The target is a bacterial thiopurine S-methyltransferase, possibly just one domain of it.

Target sequence: MQNSEESSADNAALDAEADWESRYQEGSTRWDRGGPSPSLEAWLAVTDLANGSRIVVPGCGFGHEVPALARLGYYPIGLDVAPTPVRHLREQLEREGLEAEVVQADMLAWQPEMPVDGVYEQTSLCAIPPEQWPAYEQQLHAWLRPGGELFACFMQTGGEGGPPFHCEIADMRALFPDSRWEWHNDAGRTEHTNGKFELLHRLIRR

Starting nanobody, numbered sequentially along the chain: EVQLVESGGGVVQPGGSLRLSCVASRITVSKTFMAWYRQTPGNQRDWLATIYNNGKLRYADSVKGRFTVSRDNAKNTVYLQMNSLRPEDTALYYCRDLFSPYWGQGTLVTVSS

Structure prediction before any mutation:
């Protein structure tokens, strides 16, 4: 019994790429709502990012956020570990004539060639084990230029375990401390099915 | 299936004005992001302007101050008012909602002396 819990955590981390690739190979997932998340709409309403801003979308999947940002005059950089969604989005962007980048990469290891202006963080933080959250915060901070904007959708699950893991706001304040981030409380929340929701925050990199 | 029909293009002298229309069906223009684009032969479509569901407006630097986007919710129509037109504004103009993967036929604007 003891070893299965430790093995389960390690195997969950190692299996995430394979599991997501299997889901993508089977076609669209149940999380595909046919358009960008309401959280993206909420952020776009409040953000002051300039035209042409480079915006990283970690864990982009088959997500609609990368094409939507490109259509709106930004320069999105989608990241996903799985090859199928990367290939799919690259083909879509070329077909539509959209300027964007999609990279097959592990967000915990990837670095841009130049600092970026924004990060749209939805569902990637809550999809990795909390013991990896400090490393991910270091990545998010390092990706952004000083004054760059992290839009964070902090998943509220109402339960224990995961994925998705519950992102308690007190824990998020500790993970993204005021010494490194300027918090803005101006974006509200987005509802999901089954009682889950996201608390939306803009964090400016110091 | 979303349908977007652009109209109002034509030939105009430099410094002139045109108003383009985009009539939408199967979407409600006030509940989505509507945007205008233009394309010259051999080039990608360039984003010009967006009207957000909440009424926020954004413009590409190349047209800021000269172009104005608006909408009429009763007619489910988005407009692009183009003033102080220049020869480099000659292009095929398209509207699009943020979520539509398809382009319509567009409307041609020609600015020549």
């Amino acid at each position: 019994m003891q070893n299965s819990e430790e093995s389960s955590a390690d195997n969950a981390a190692l299996d995430a790429e394979a599991d997501w690739e299997s889901r993508y190979q089977e076609g669209s997932t149940r999380w595909d709502r046919g358009g960008p998340s309401p959280s993206l709409e909420a952020w776009l309403a409040v953000t002051d990012l300039a035209n042409g801003s480079r915006i990283v979308v970690p864990g982009c999947g088959f997500g609609h956020e990368v094409p939507a940002l490109a259509r709106l005059g930004y320069y999105p950089i989608g990241l996903d570990v799985a090859p199928t969604p990367v290939r799919h989005l690259r083909e879509q962007l070329e077909r539509e004539g959209l300027e964007a980048e999609v990279v097959q990469a592990d967000m915990l290891a990837w670095q841009p060639e130049m600092p970026v202006d924004g990060v749209y963080e939805q569902t990637s933080l809550c999809a990795i084990p909390p013991e990896q959250w400090p490393a991910y915060e270091q990545q998010l901070h390092a990706w952004l230029r000083p004054g760059g904007e992290l839009f964070a959708c902090f998943m509220q699950t109402g339960g224990e375990g995961g994925p998705p893991f519950h992102c308690e706001i007190a824990d998020m304040r500790a993970l993204f401390p005021d010494s490194r981030w300027e918090w803005h409380n101006d974006a509200g929340r987005t509802e999901h099915t089954n009682g889950k929701f996201e608390l939306l925050h803009r964090l400016i990199r110091r | 299936e979303v349908q977007l029909v652009e109209s109002g293009g034509g030939v105009v002298q430099p410094g002139g004005s045109l108003r383009l229309s985009c009539v939408a069906s199967r979407i409600t223009v006030s509940k989505t992001f509507m945007a205008w684009y233009r394309q010259t032969p051999g080039n990608q479509r360039d984003w010009l302007a967006t009207i957000y569901n909440n009424g926020k407006l954004r413009y590409a630097d190349s047209v800021k101050g000269r172009f104005t986007v608006s909408r009429d919710n009763a007619k489910n129509t988005v407009y692009l008012q183009m003033n102080s037109l220049r020869p480099e504004d000659t292009a095929l103009y398209y509207c699009r909602d943020l979520f539509s993967p398809y382009w319509g036929q567009g409307t041609l604007v020609t600015v020549s002396s």

All structures and binding outcomes here are predictions from modeled complexes, not measurements.

The first mutant combines R96D and L98F in the binder's CDR3. Relative to the baseline, here the starting design, it is predicted to bind about the same. Binder Arg96 forms a salt bridge with target Glu96 but also lies against the like-charged Arg71, whereas Asp96 holds no steady contact. Phe98 packs on target Ala68 and Leu72 as leucine does, but the backbone hydrogen bond to Arg71 disappears and the pose shifts. Losing an attraction and a repulsion together may roughly cancel out. Neither swap is kept.

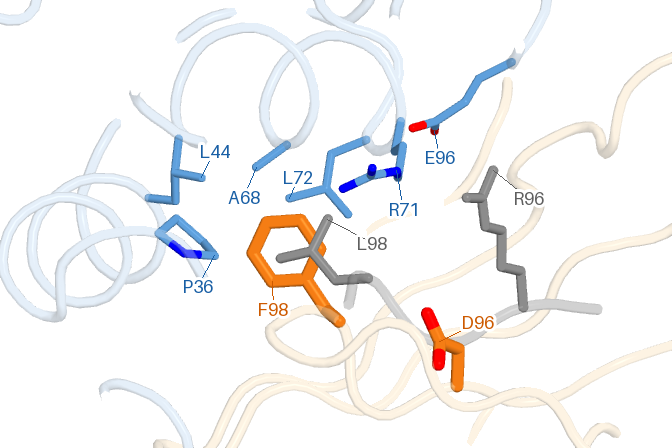
R96D and L98F near target Ala68, Arg71, Leu72 and Glu96, with old side chains gray, new ones orange and target residues blue. Only one of the repeated predictions is pictured each time, with dashes for its possible hydrogen bonds; a bond that most other predictions lack is treated as absent in the text.

If Y52I were made in CDR2, binding would be expected to be severely compromised. Tyr52 rests on Leu44 and Ala45 of a target helix, and with isoleucine no reliable pose emerges. A shorter side chain that branches close to the backbone may cover this surface less well than a flat ring.

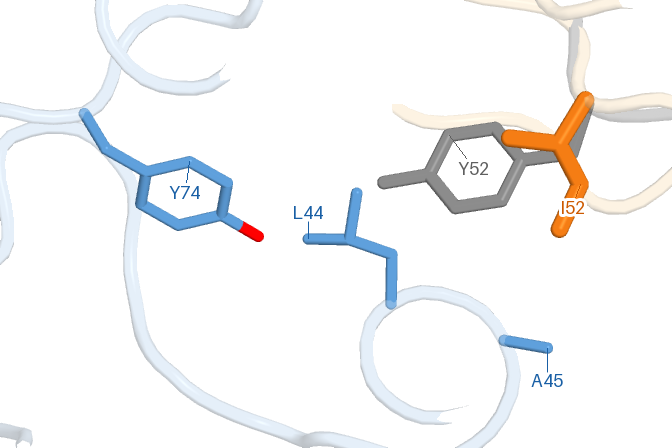
Y52I laid onto the earlier pose, beside target Leu44 and Ala45.

With R58P, also in CDR2, predicted binding goes sharply down. Arg58 hydrogen-bonds to target Asn51, Tyr74 and the backbone of Leu72, and also packs against Tyr74. Proline has neither the reach nor the hydrogen-bond donors for this job, and it constrains the binder's backbone. The mutant cannot be placed on the target with confidence.

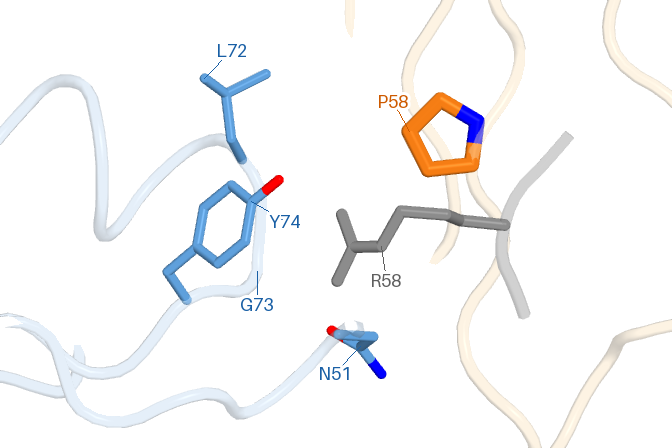
R58P with target Asn51, Leu72 and Tyr74.

The predicted effect of R58K together with F99L is strongly negative, and the binding mode becomes uncertain. Lysine retains the charge of Arg58 but lacks its flat guanidinium group, which can donate hydrogen bonds in several directions. In CDR3, leucine replaces a ring that lies on target Gly35 and Pro36. Either swap could be responsible.

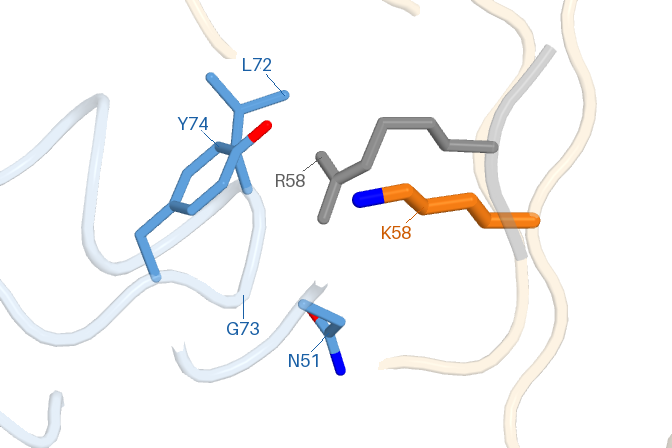
R58K with target Asn51, Leu72 and Tyr74.

Relative to the baseline, the mutant carrying R58L and L98V is predicted to bind far worse. Leucine cannot supply the hydrogen bonds of Arg58, and valine shortens the side chain that meets target Ala68 and Leu72. With no dependable pose, and with position 58 changed again, little can be concluded about valine itself.

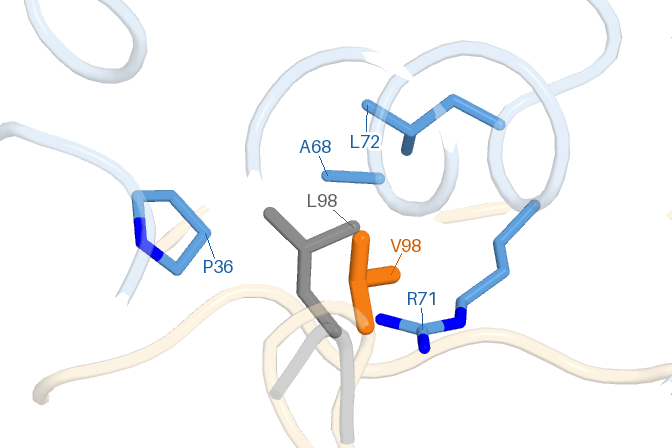
L98V among target Ala68, Arg71 and Leu72.

If F99L were made alone, modeled binding would be badly compromised. Phe99 covers target Gly35 and Pro36, and the leucine mutant finds no convincing pose. Aromatic faces pack well against proline rings and the exposed backbone at glycine, which may explain why another hydrophobic residue is not enough. This swap alone could account for the earlier R58K and F99L result.

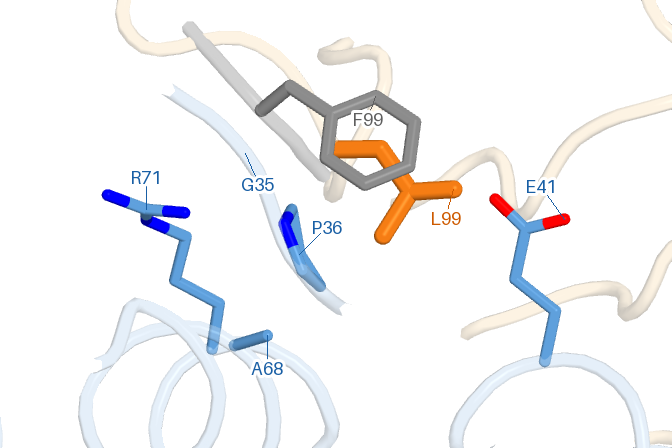
F99L beside target Gly35 and Pro36.

Next come K56M and R58F in CDR2, and predicted binding falls steeply. Lys56 donates hydrogen bonds to the backbone of target Leu44 and Thr47 while packing on Ala45. Methionine has a similar length but no amino group, and phenylalanine likewise removes the donors of Arg58. No trustworthy pose remains, plausibly because this part of the target needs polar partners.

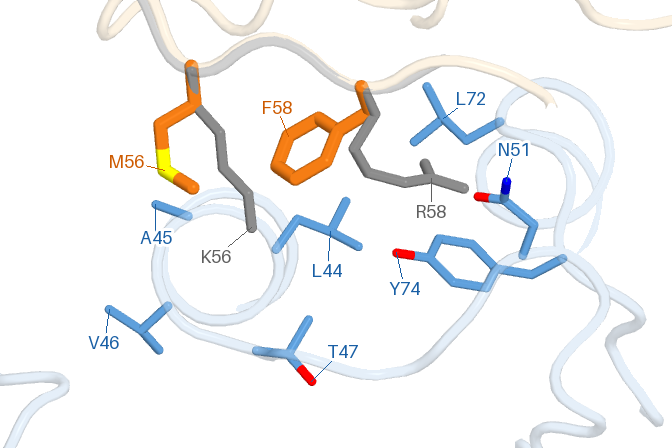
K56M and R58F laid onto the earlier pose, near target Leu44, Thr47, Asn51 and Tyr74.

The effect of L98S on binding is predicted to be positive. Serine still touches target Leu72, but gives up the packing on Ala68 and the backbone hydrogen bond to Arg71. Elsewhere, binder Phe33 gains packing on target Ala45 and binder Asn54 bonds to that residue's backbone, while binder Thr50 leaves Leu72. These contacts do not clearly explain the gain, since the same rearrangement accompanies the neutral first mutant. L98S becomes the baseline.

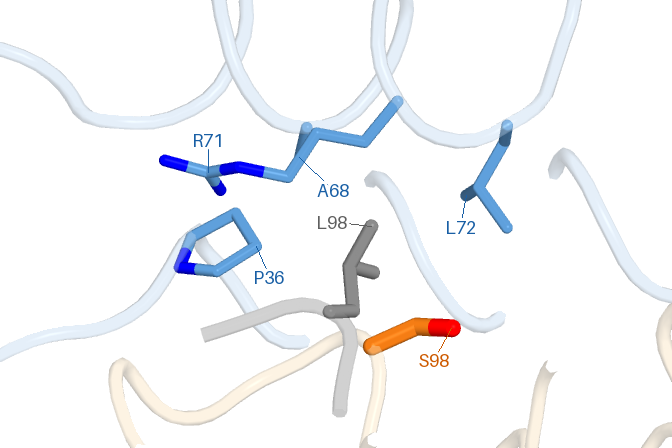
L98S with target Ala68, Arg71 and Leu72.

Relative to this new baseline, K31L with K56S is expected to bind much worse. Lys31 in CDR1 only grazes target Glu41, whereas Lys56 bonds to the backbone of target Leu44 and Thr47. Serine is probably too short to span that gap, although losing a positive charge near Glu41 may also matter. The model offers no reliable pose to tell these apart.

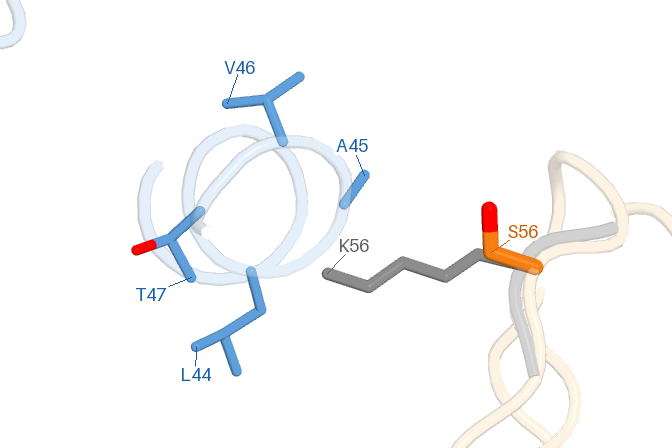
K56S laid onto the earlier pose, near target Leu44 and Thr47.

If R58K and P101N were made together, predicted binding would be heavily compromised, and again the pose is uncertain. Pro101 in CDR3 has no lasting contact with the target, though it may shape its loop. Suspicion falls more on the loss of Arg58 and its bonds to target Asn51, Leu72 and Tyr74, because every mutant lacking that arginine fares poorly.

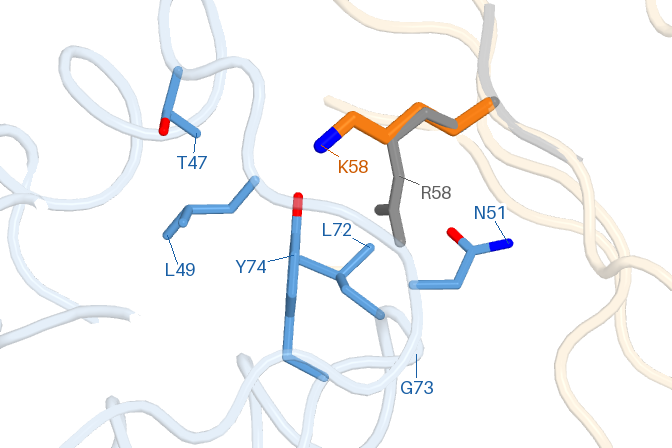
R58K laid onto the earlier pose, with target Asn51, Leu72 and Tyr74.

With N53S in CDR2 and S98I in CDR3, predicted binding goes up. Ser53 hydrogen-bonds to target Glu41, as asparagine does. Ile98 extends the packing from target Leu72 to Ala68 and Arg71, and the backbone hydrogen bond to Arg71 returns. Binder Phe33 and Thr50 also settle onto Leu72, and Lys56 onto Ala45. In exchange, Phe33 and Asn54 leave Ala45, and binder Tyr37 stops packing on Arg71. A snugger hydrophobic cluster around Leu72 is a plausible cause, but neither swap is tested alone. Both pass into the new baseline.

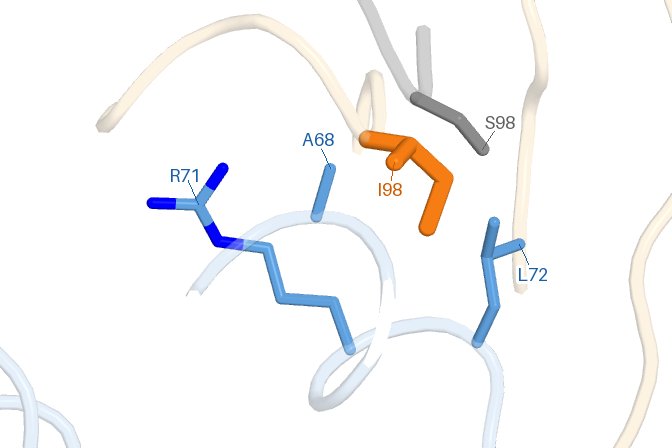
S98I against target Ala68, Arg71 and Leu72.

The predicted effect of F33I with Y52L is roughly neutral. In CDR1, Phe33 spans target Glu41, Leu44 and Leu72, while isoleucine reaches only Glu41. Leu52 keeps the tyrosine's contact with Leu44 and adds Ala45. Binder Ser53 and Lys56 gain hydrogen bonds to target Glu41 and Ala45 respectively, and Tyr37 packs on Arg71 again. These additions may offset the lost ring contacts. The baseline is unchanged.

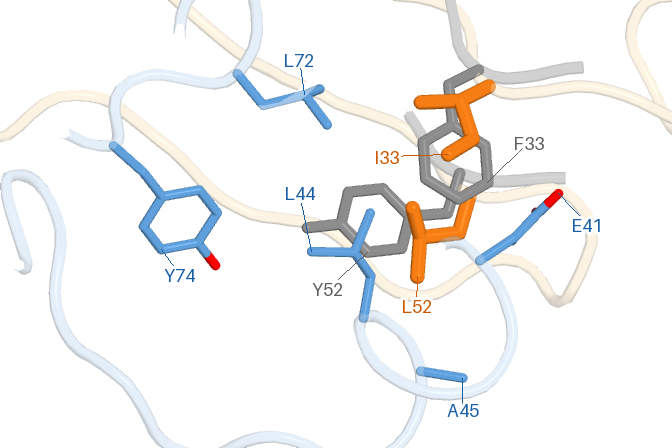
F33I and Y52L near target Glu41, Leu44, Ala45 and Leu72.

Relative to the baseline, F33I paired with P101E is predicted to bind worse. Ile33 again misses target Leu44 and Leu72, and Glu101 merely brushes target Arg71 and Gln92. Binder Tyr37 regains its packing on Arg71, but this apparently cannot make up for the thinner hydrophobic contact, the loss of proline's rigidity, or both.

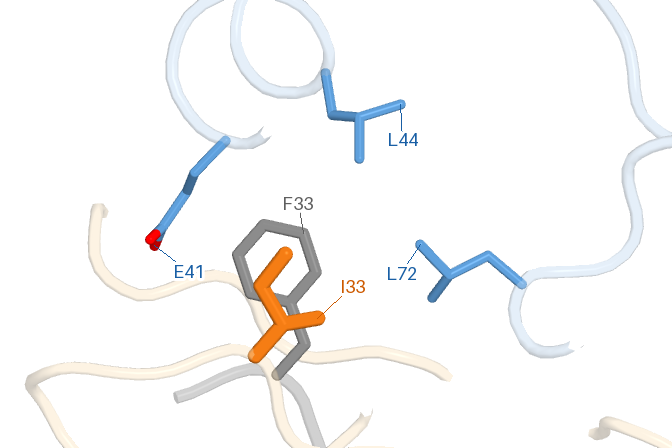
F33I with target Glu41, Leu44 and Leu72.

If Y52L and P101E were combined, binding would be expected to suffer. Leu52 stays on target Leu44. Glu101 now forms a salt bridge with target Arg95, but also approaches the negative Glu96, so the charge may bring little net benefit. Binder Lys56 trades its bond to the Thr47 backbone for one to Ala45. New contacts from binder Phe33 to target Leu40 and from Asn54 to Glu41 do not rescue the mutant.

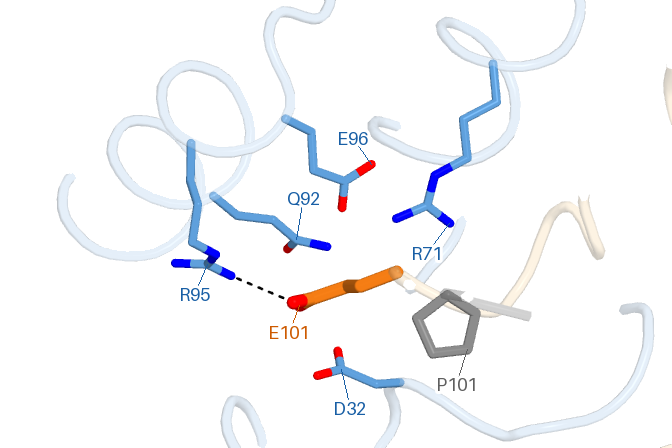
P101E near target Arg95 and Glu96.

For Y59W in CDR2 together with F99L, predicted binding drops a long way. Position 59 bonds to target Asn51 through its own backbone, and tryptophan preserves that bond. Phe99 packs on target Pro36 and Ala68 in this baseline, but leucine retains only Pro36. Given its earlier result alone, F99L is the likelier cause, although a cost from tryptophan cannot be excluded.

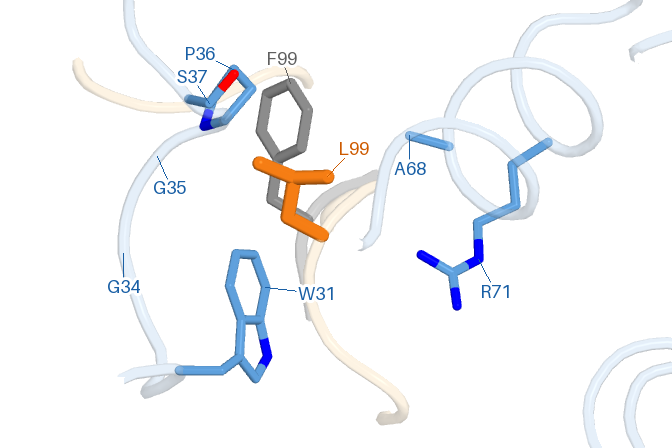
F99L near target Pro36 and Ala68.

The effect of Y52L alone is predicted to be negative. Leucine still packs on target Leu44, and binder Lys56 even gains a bond to the Ala45 backbone, so the contacts do not explain the decline. The broader tyrosine ring may simply fit better. Y52L could therefore account for the loss seen with P101E, and its neutral pairing with F33I suggests that positions 33 and 52 influence each other.

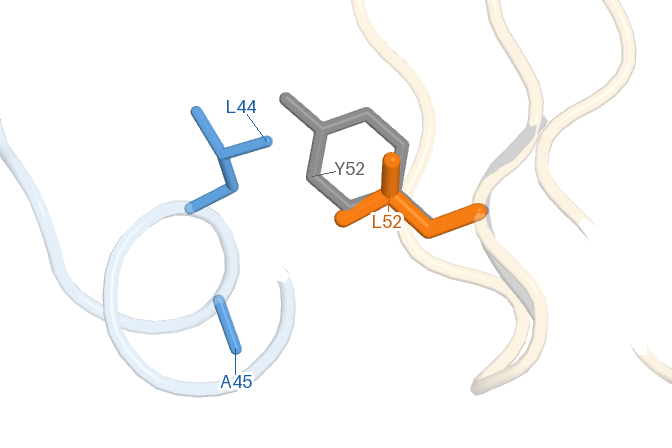
Y52L beside target Leu44 and Ala45, with the old binder laid onto the new pose.

Relative to the baseline, Y52K is predicted to bind far worse. Lys52 packs on target Leu44 and Ala45 and bonds to the Leu44 backbone, and binder Tyr37 gains packing on Arg71. However, binder Lys56 loses its hold on Leu44, Ala45 and Thr47. The new lysine appears to compete for the same site and may repel its neighbor, so a new hydrogen bond comes at the expense of an established anchor.

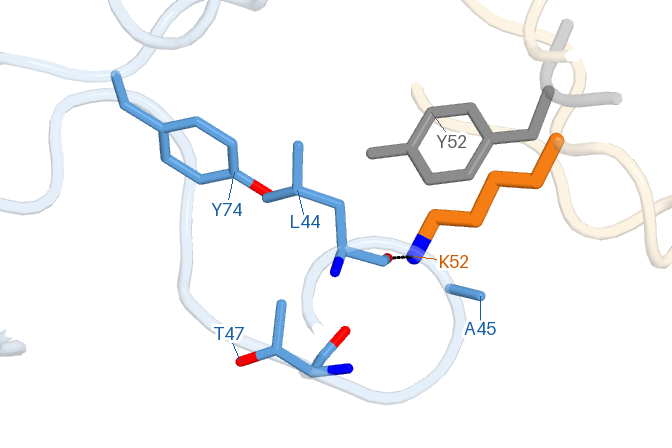
Y52K with target Leu44, Ala45 and Thr47.

If K56I were made, computed binding would be compromised. Isoleucine keeps the packing on target Ala45 but cannot bond to the backbone of Leu44 or Thr47, and renewed packing of binder Tyr37 on Arg71 does not compensate. This single swap suggests that the amino group of Lys56 matters, presumably because it satisfies exposed carbonyl oxygens near the end of the target helix.

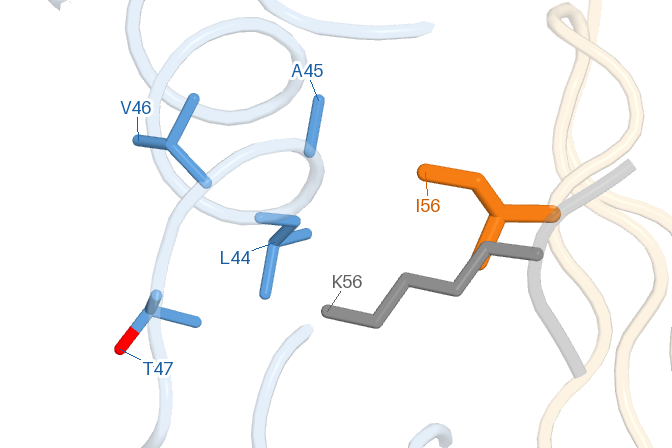
K56I near target Leu44, Ala45 and Thr47.

The best design overall is the mutant made with N53S and S98I, which differs from the start by N53S and L98I. It has a confidently modeled interface and is predicted to bind far better than the starting nanobody.

Final sequence: EVQLVESGGGVVQPGGSLRLSCVASRITVSKTFMAWYRQTPGNQRDWLATIYSNGKLRYADSVKGRFTVSRDNAKNTVYLQMNSLRPEDTALYYCRDIFSPYWGQGTLVTVSS

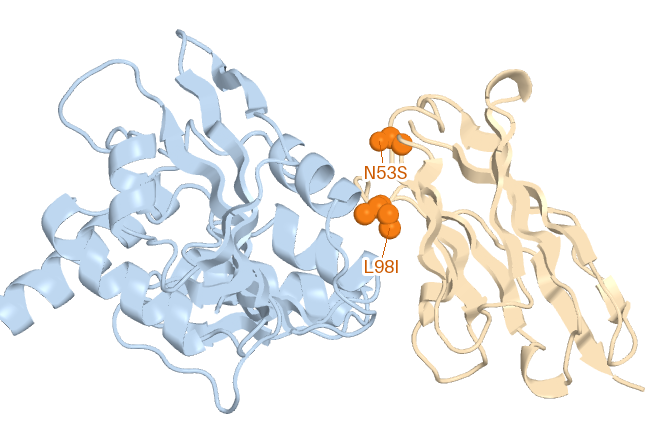
The whole final complex, with the target pale blue, the binder pale orange and the side chains changed by N53S and L98I as orange spheres.

Against this target, the predictions favor hydrophobic packing around Leu44, Ala68 and Leu72, bordered by long hydrogen-bond donors. On the binder, that means Arg58 reaching target Asn51, Tyr74 and the Leu72 backbone, and Lys56 reaching the backbone of Leu44 and Thr47. Aromatic rings are preferred at Phe99, over target Pro36 and Ala68, and at Tyr52, over Leu44. Phe33 links Leu44 to Leu72, though isoleucine is tolerated there alongside Leu52. Position 98 is more permissive, and the best design pairs isoleucine there with a serine at 53 that bonds to target Glu41. Binder Tyr37, Gln44, Trp47, Thr50 and Asp61 also contribute contacts, but their alternatives are untested.

The predictions argue against replacing Arg58, removing the amino group of Lys56, placing another lysine at 52 or exchanging Phe99 for leucine. They also show no gain from glutamate at 101, where the target presents both positive and negative charges.